# Mutating an antibody Fv against a bacterial response regulator

The target is a bacterial response regulator transcription factor, possibly a single domain of the full protein. The site under study consists of helical surfaces and a connecting loop, where charged side chains surround a hydrophobic patch. The binder is an antibody Fv, with its heavy and light chains each numbered sequentially.

Target sequence: MRGTSRSWRPPPFPEEALTEKEHRVLDLLAQGMTNKQIGAAVFLAEGTVKNYVSRIMEKLHAHTRTELALRAARRR

Starting Fv: VH: QVQLVQSGAEVKKPGASVKVSCKASGYTFTDHLINWVRQAPGQGLEWMGWISPSDGDANYAQKVQGRVTMTADTSTSTAYMDLRSLRSDDTAVYYCARLDEVDDGSDDENLVVWGQGTTVTVSS VL: DIVMTQTPLSLSVTPGQPASISCKSSQSLLYKYGTHLLYWYLQKPGQPPQLLIYEASKRYSGVPDRFSGSGSGTDFTLKISRVEAEDVGIYYCMQTYSPPPTFGQGTKVEIK

Folding the sequences together gives this model.
């Protein structure tokens, strides 16, 4: 469990977690790749990757790319 | 239904150019890369590069760098591969393909889609 | 570039018998959490390639269960439990672990 910010919610069920492609995007982001580099790896346009990152940030309640990268690194 | 429909067969002489078209339908054209892959007679598949329709950026395999230009026309949802200074060893079937990474949680039913192929024959 | 090496390059099989194709990569394709970024394609005569297996072992939509993939690290295998006439063609492995994507040389499967 991680710390809460302003309101507590029960942990999401596994089906509400990241999809496998969302995990892939998150892991590449955590390696320091740009959205363009991530797109090259998964064969998506940069704008589509940007939408994936936004969706991941919403699911993980992250407000910055750096916060998102730190969470990916700590989920070991 | 996602489809990639390519232009017809071409016969060219050495030194000429060829421009193959790939018309996309059934999806948002600007969301995905279009890859080009060729196959010489009796040989395997060789990746040539990709084009990003959203911004026109392209990436080319080193073997064809300098002789190839990949473009996209978003108004017609059509990608193009222009290969110049043709040689006999450019004789091949040329494919366009969406090669999106496949996973279990994808929102898109047709993540990997290949065009039907375009035969280019270079002979003197 | 990651080099993909397939063996055998040609395979002649009696209908109804199993077939096995090997693919070796020049470096590990293991991604985090046990995922291997390795694909298997079949190219039937006169057709574009069609995807059979993704993540080394998962069947793509619509692929019969007689096809199975296995392996890890640098060594991968595609098996066909009972070869049918419609399975004739050239089989390719492909990696997407590191750009550019690269293919094996192909394994031609024929019916005896």
């Amino acid at each position: 469990m991680r710390g809460t910010s302003r309101s507590w919610r029960p942990p999401p069920f596994p089906e509400e977690a990241l999809t496998e492609k969302e995990h892939r995007v998150l892991d590449l982001l955590a390696q320091g790749m740009t959205n363009k580099q991530i797109g090259a790896a998964v064969f998506l346009a940069e704008g589509t990757v940007k939408n994936y990152v936004s969706r991941i940030m919403e699911k993980l309640h992250a407000h910055t790319r750096t916060e998102l990268a730190l969470r990916a690194a700590r989920r070991r | 239904q996602v489809q990639l429909v390519q232009s017809g067969a071409e016969v060219k002489k050495p030194g000429a150019s060829v421009k193959v078209s790939c018309k996309a339908s059934g999806y948002t054209f600007t969301d995905h890369l279009i890859n080009w892959v060729r196959q010489a007679p009796g040989q395997g598949l060789e990746w040539m590069g990709w084009i990003s329709p959203s911004d026109g950026d392209a990436n080319y395999a080193q073997k064809v760098q300098g002789r190839v230009t990949m473009t996209a026309d978003t108004s017609t949802s059509t990608a193009y591969m222009d290969l110049r200074s043709l040689r006999s060893d450019d004789t091949a079937v040329y494919y366009c393909a969406r090669l999106d990474e496949v996973d279990d949680g994808s929102d898109d039913e047709n993540l990997v889609v290949w065009g039907q192929g375009t035969t280019v024959t270079v002979s003197s | 570039d990651i080099v993909m090496t397939q063996t055998p390059l040609s395979l002649s099989v009696t209908p109804g018998q199993p077939a096995s194709i090997s693919c070796k990569s020049s470096q590990s394709l293991l991604y985090k959490y046990g995922t291997h970024l390795l694909y298997w394609y079949l190219q039937k005569p006169g057709q574009p390639p069609q995807l059979l297996i993704y993540e080394a072992s998962k069947r793509y939509s619509g692929v019969p269960d007689r096809f199975s993939g296995s392996g890890s690290g640098t060594d991968f295998t595609l098996k066909i439990s009972r070869v049918e006439a419609e399975d004739v063609g050239i089989y390719y492995c492909m990696q997407t672990y590191s750009p550019p994507p690269t293919f094996g040389q192909g394994t031609k499967v024929e019916i005896k």

In the starting model, both chains meet the loop containing target F43, L44 and A45. Heavy CDR-H2 faces target K36, CDR-H3 reaches target E20, K21 and R24, and light CDR-L1 lies against target R24 and D27. Each mutant is compared with the parent sequence, meaning the best design up to that point. All structures and binding outcomes here are computed rather than measured.

## 1. Heavy D104->N

If the binder takes on heavy D104->N, its engagement with the target is predicted to be enhanced. In CDR-H3, the aspartate places a negative charge near target E20. Asparagine is similar in size but neutral, and the residue now makes a hydrogen bond involving its backbone with E20. Relief of repulsion is the likely benefit. This mutant becomes the parent sequence.

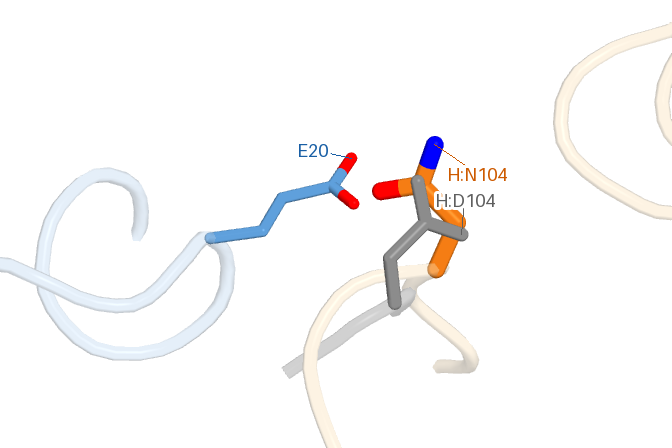
Heavy D104->N beside target E20, with the old side chain in gray, the new one in orange and target residues in blue. Only one of the repeated predictions is pictured each time, with dashes for its possible hydrogen bonds; the text follows the consensus of the predictions, so the two can differ.

## 2. Heavy D57->W

Once heavy D57->W is in the sequence, predicted affinity is lower. The CDR-H2 aspartate forms a salt bridge with target K36. Tryptophan rests against that lysine but cannot balance its charge, and the added surface apparently does not repay the lost ion pair. The parent sequence keeps D57.

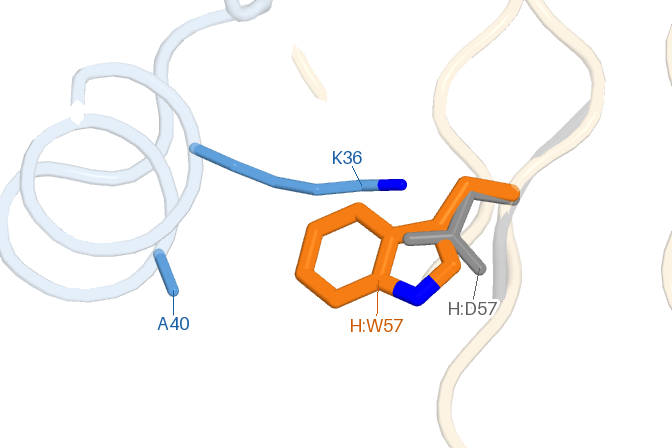
Heavy D57->W with target K36 and A40.

## 3. Heavy N35->A

Heavy N35->A greatly weakens the predicted interaction with the target. The CDR-H1 asparagine sits against the ring of target F43, whereas the mutant cannot be placed reliably on the target. Shortening the side chain may leave a gap beside the ring or remove polar support within the Fv. The mutation is discarded.

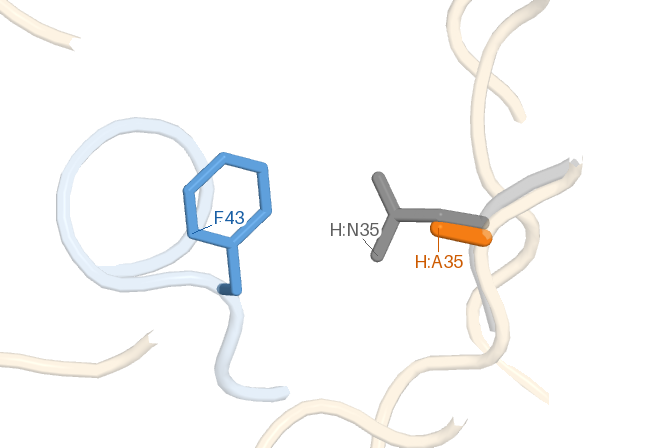
Heavy N35->A with target F43, the mutant overlaid on the parent's pose.

## 4. Heavy L99->K

The model suggests that heavy L99->K leaves affinity far lower than before. This CDR-H3 leucine only grazes target F43 in the parent, yet with lysine there is no trustworthy binding arrangement. A plausible cause is the cost of burying a charge beside the hydrophobic patch. L99 stays.

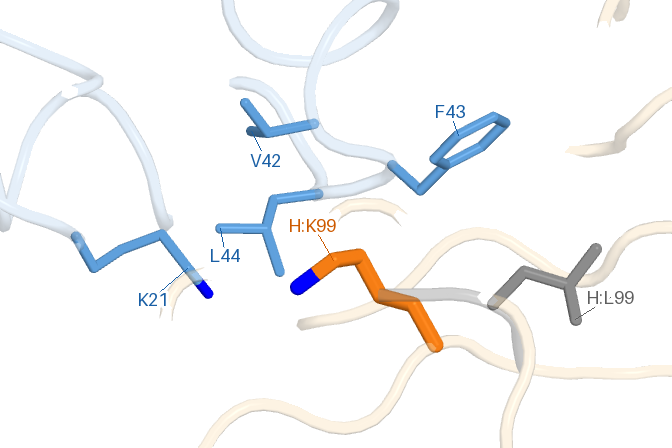
Heavy L99->K, superimposed on the parent's pose, with target K21, V42, F43 and L44.

## 5. Light P101->H

If the binder takes on light P101->H, its engagement will likely be severely impaired. The CDR-L3 proline makes slight contact with target F43, and the mutant's position on the target is uncertain. Histidine is larger and lacks proline's backbone constraint, so it may crowd the ring or reshape the loop. The proline is retained.

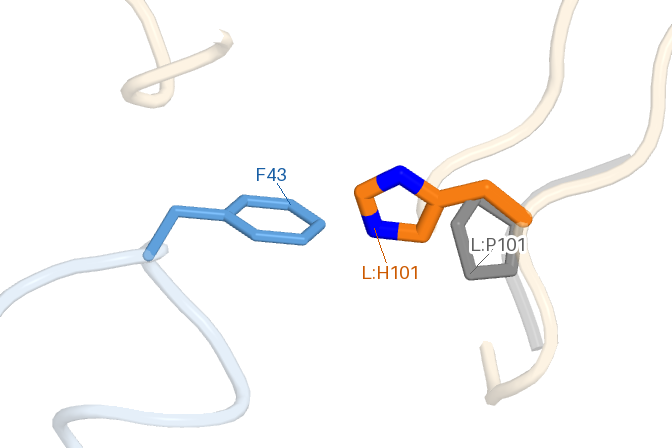
Light P101->H with target F43, the mutant placed in the parent's pose.

## 6. Heavy T30->V

With heavy T30->V in the sequence, computed affinity is essentially unchanged. Both residues merely brush target A45 from CDR-H1. Valine keeps threonine's branched shape while replacing its hydroxyl with a methyl, a difference that seems unimportant at the rim of the interface. The parent sequence stays as it is.

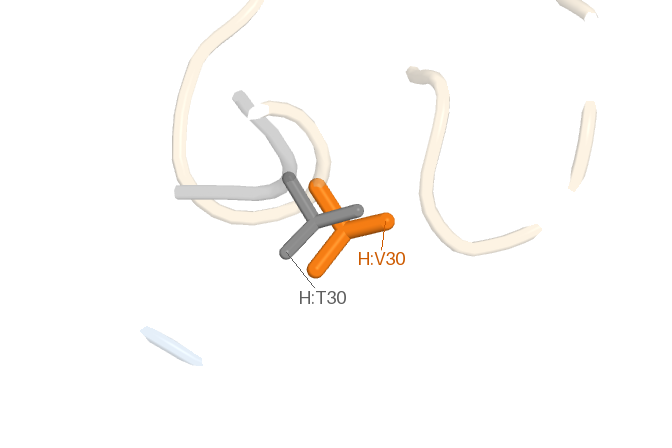
Heavy T30->V, with no target residue near enough to be drawn.

## 7. Heavy S54->Q

Heavy S54->Q strengthens the predicted interaction. The short CDR-H2 serine hardly reaches target A45. Glutamine lies against A45 and forms a hydrogen bond to the backbone of target G47. Its length and terminal amide appear well suited to this spot, where small target residues leave the main chain accessible. Q54 joins N104 in the parent sequence.

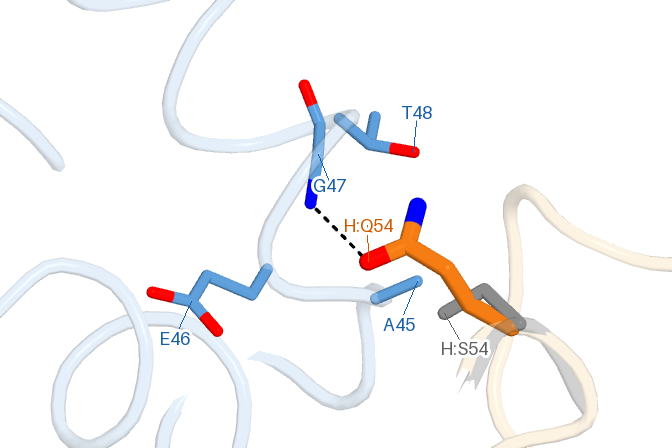
Heavy S54->Q with target A45, E46, G47 and T48.

## 8. Light E55->Y

The model suggests that light E55->Y lowers affinity. The CDR-L2 glutamate lies near the like charge of target E20, and tyrosine replaces that repulsion with direct packing. However, heavy D103 loses its contact with E20 and its hydrogen bond to the target K21 backbone, engaging target T19 instead. Heavy D100 also replaces heavy H32 against target L44. The bulky ring may disturb its neighbours more than charge removal helps. E55 is kept.

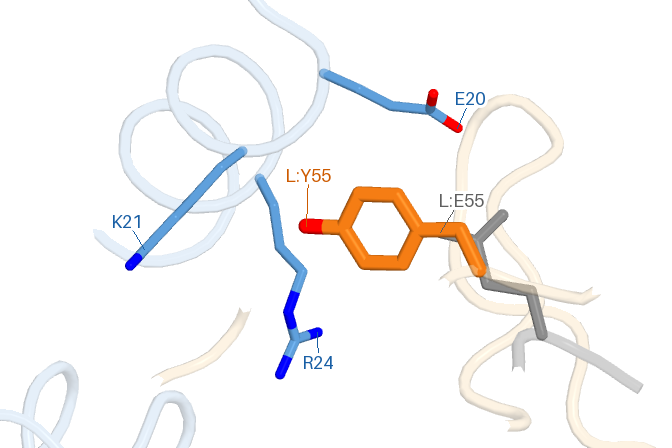
Light E55->Y with target E20, K21 and R24.

## 9. Heavy D100->L

If the binder takes on heavy D100->L, its engagement is expected to be strongly impaired. The CDR-H3 aspartate skims target V42, F43 and L44. Leucine might seem a natural partner for them, but the mutant yields no dependable model of the complex. The aspartate's light contacts do not explain this loss; it may help shape its own loop. The mutation is dropped.

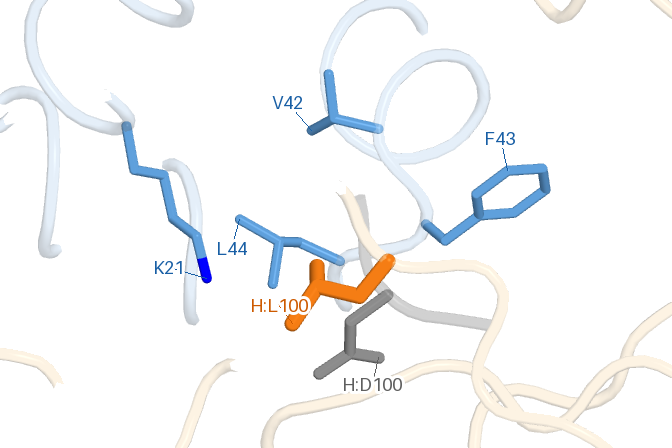
Heavy D100->L with target K21, V42, F43 and L44.

## 10. Light Y31->D

Once light Y31->D is in the sequence, predicted affinity is much lower. The CDR-L1 tyrosine lies against target R24 and D27 and hydrogen-bonds to D27. Aspartate retains only marginal contact with R24. It probably lacks the reach and surface of the ring, and it brings negative charge toward an acidic residue. The parent sequence keeps Y31.

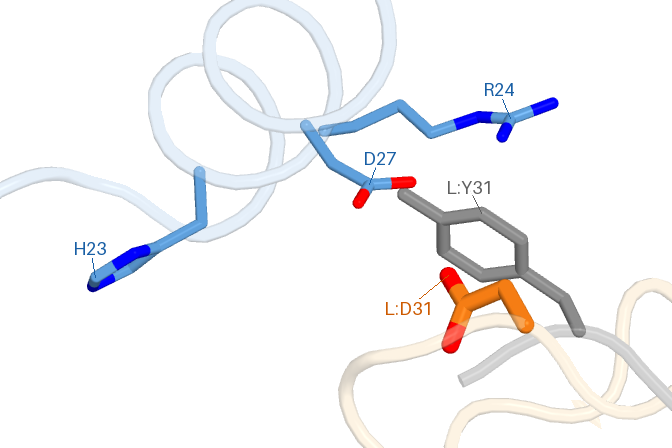
Light Y31->D with target H23, R24 and D27.

## 11. Light L37->E

Light L37->E sharply weakens the modelled interaction. The CDR-L1 leucine scarcely meets target R24, whereas glutamate presses against it and forms a salt bridge. Light K32 also gains contact with target R76. These gains do not account for the outcome. One possibility is that removing water from a partly buried carboxylate costs more than the ion pair returns. L37 remains.

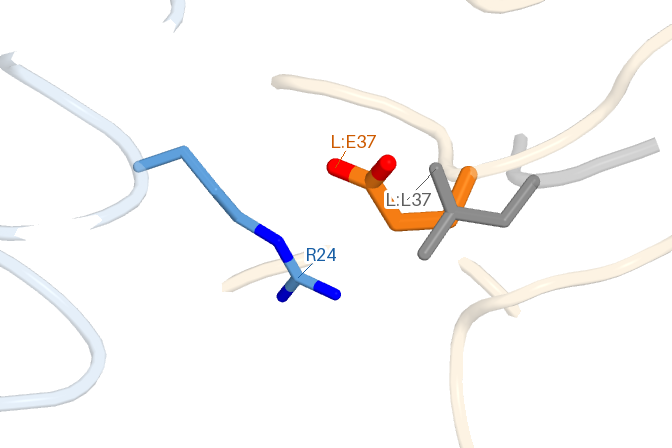
Light L37->E with target R24.

## 12. Heavy D100->G

The model suggests that heavy D100->G reduces affinity, though less severely than leucine does. Glycine keeps faint contact with target V42 and F43 but not L44. Heavy L99 and E101 gain packing, but E101 loses its hydrogen bond to target K21, heavy D55 its salt bridge to target K36, and light Y31 its contact with target R24. Both substitutions are consistent with the aspartate organizing CDR-H3, and D100 stays.

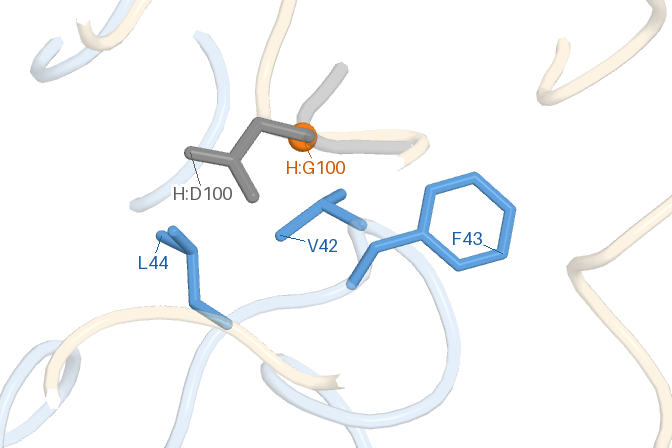
Heavy D100->G with target V42, F43 and L44.

## 13. Heavy D103->N

If the binder takes on heavy D103->N, its engagement will likely be enhanced. Both CDR-H3 residues nestle against target E20 and K21, and the hydrogen bond to the K21 backbone gives way to one with its side chain. Elsewhere, E20 loses both an unfavorable neighbour, light E55, and a salt bridge with light K58, while light K32 approaches the like charge of target R76. With these mixed changes, removing an acid beside E20 is a plausible source of the gain. N103 enters the parent sequence.

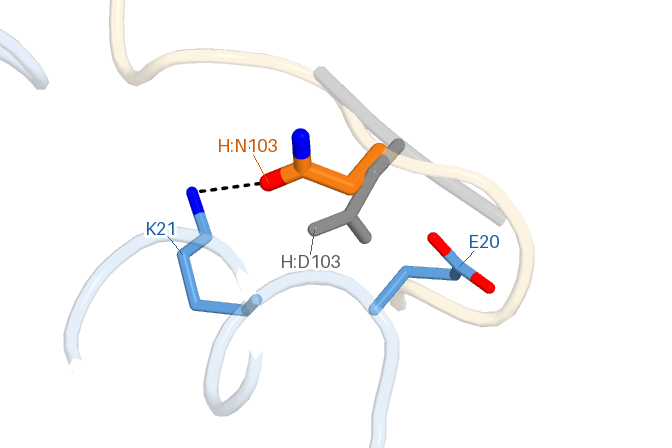
Heavy D103->N with target E20 and K21.

## 14. Light T35->K

With light T35->K in the sequence, predicted affinity is about the same. The CDR-L1 threonine has no persistent target contact. Lysine reaches target E20 to form a salt bridge, and heavy N104 also settles against E20. An exposed ion pair competes with water and restrains a flexible side chain, which may cancel its benefit. The mutation is not carried forward.

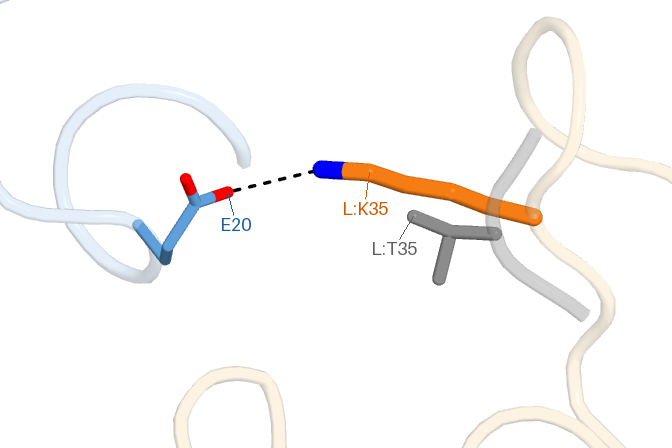
Light T35->K with target E20.

## 15. Heavy D57->E

Heavy D57->E leaves the predicted interaction much as it is. Glutamate preserves the salt bridge with target K36, and heavy N104 gains contact with target E20. Together with the tryptophan mutant, this suggests that charge matters more than exact length at this CDR-H2 position. The parent sequence retains D57.

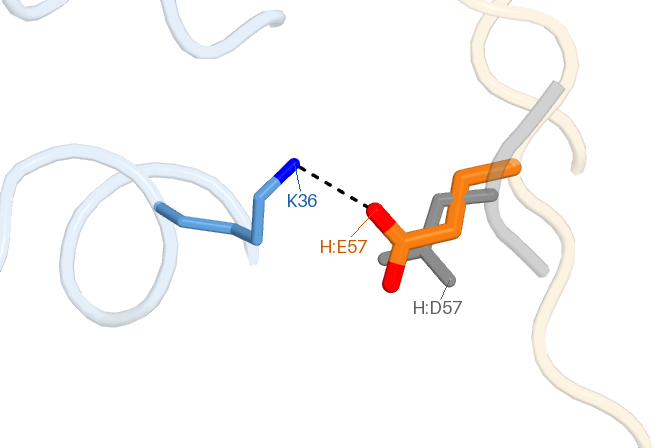
Heavy D57->E with target K36.

## 16. Heavy D55->N

The model suggests that heavy D55->N leaves affinity far lower. The CDR-H2 aspartate pairs with target K36 while lying near acidic target E46. Asparagine makes no lasting target contact, and the Fv shifts. Heavy L99 and D100 close on target F43 and heavy V102 on target K21, but heavy E101 loses its packing against target R24 and V42 and its backbone hydrogen bond with V42. The salt bridge apparently anchors the pose and outweighs the nearby repulsion. D55 is kept.

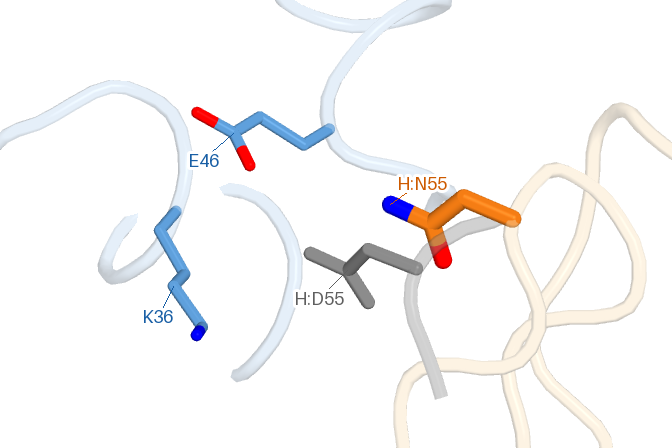
Heavy D55->N with target K36 and E46.

## 17. Heavy N110->G

If the binder takes on heavy N110->G, its engagement is predicted to be impaired. Neither residue makes sustained target contact from this CDR-H3 position, yet the binder moves. Heavy L99 gains contact with target F43, and heavy D100 with target K21 and L44. Meanwhile, heavy N35 leaves F43, heavy D55 loses its salt bridge to target K36, and heavy E101 its hydrogen bond to K21. Glycine may make the loop too flexible. The mutation is not adopted.

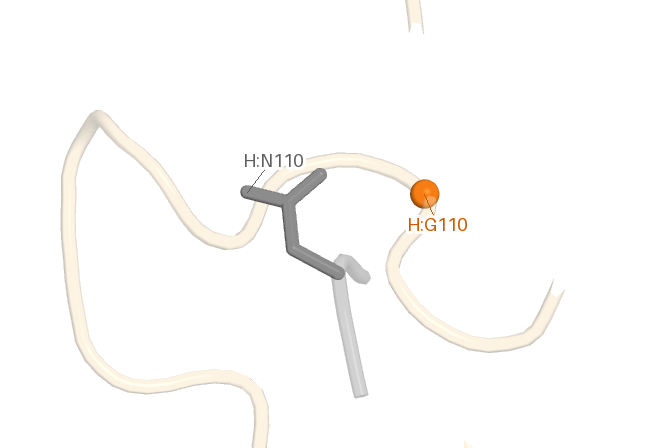
Heavy N110->G, with the parent overlaid on the new pose and no target residue close enough to show.

## The final design

The best design is mutant 13, which combines heavy S54->Q, D103->N and D104->N. It is predicted to bind far better than the starting Fv, and its interface is modelled with confidence.

Final Fv: VH: QVQLVQSGAEVKKPGASVKVSCKASGYTFTDHLINWVRQAPGQGLEWMGWISPQDGDANYAQKVQGRVTMTADTSTSTAYMDLRSLRSDDTAVYYCARLDEVNNGSDDENLVVWGQGTTVTVSS VL: DIVMTQTPLSLSVTPGQPASISCKSSQSLLYKYGTHLLYWYLQKPGQPPQLLIYEASKRYSGVPDRFSGSGSGTDFTLKISRVEAEDVGIYYCMQTYSPPPTFGQGTKVEIK

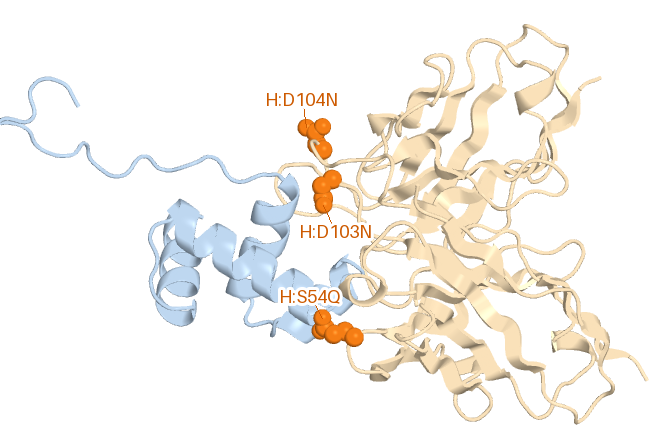
The final complex, with the target in pale blue, the binder in pale orange and the side chains that differ from the start as orange spheres.

## What the target asks of a binder

The predictions favor a close fit around target F43 and L44, supplied by heavy H32, L33, N35 and W50 and light T96 and P101. Along the same stretch, heavy D31 hydrogen-bonds to target A45 and T48, and heavy E101 pairs with the target V42 backbone while forming a salt bridge to target R24. A long polar side chain at heavy 54 adds a bond to the target G47 backbone.

Charge preferences are local. Target K36 favors acids, with aspartate at heavy 55 and either aspartate or glutamate at heavy 57. Near target E20, neutral amides are preferred at heavy 103 and 104. Target R24 and D27 are well served by tyrosine at light 31 and lysine at light 32.

The predictions argue against shrinking heavy N35, enlarging light P101 or E55, and charging heavy L99 or light L37. They also favor keeping heavy D100 and N110, which may support CDR-H3 despite making little or no target contact. A new salt bridge or a removed repulsion is not enough in itself: the favored mutations improve the local chemistry while keeping the central contacts in place.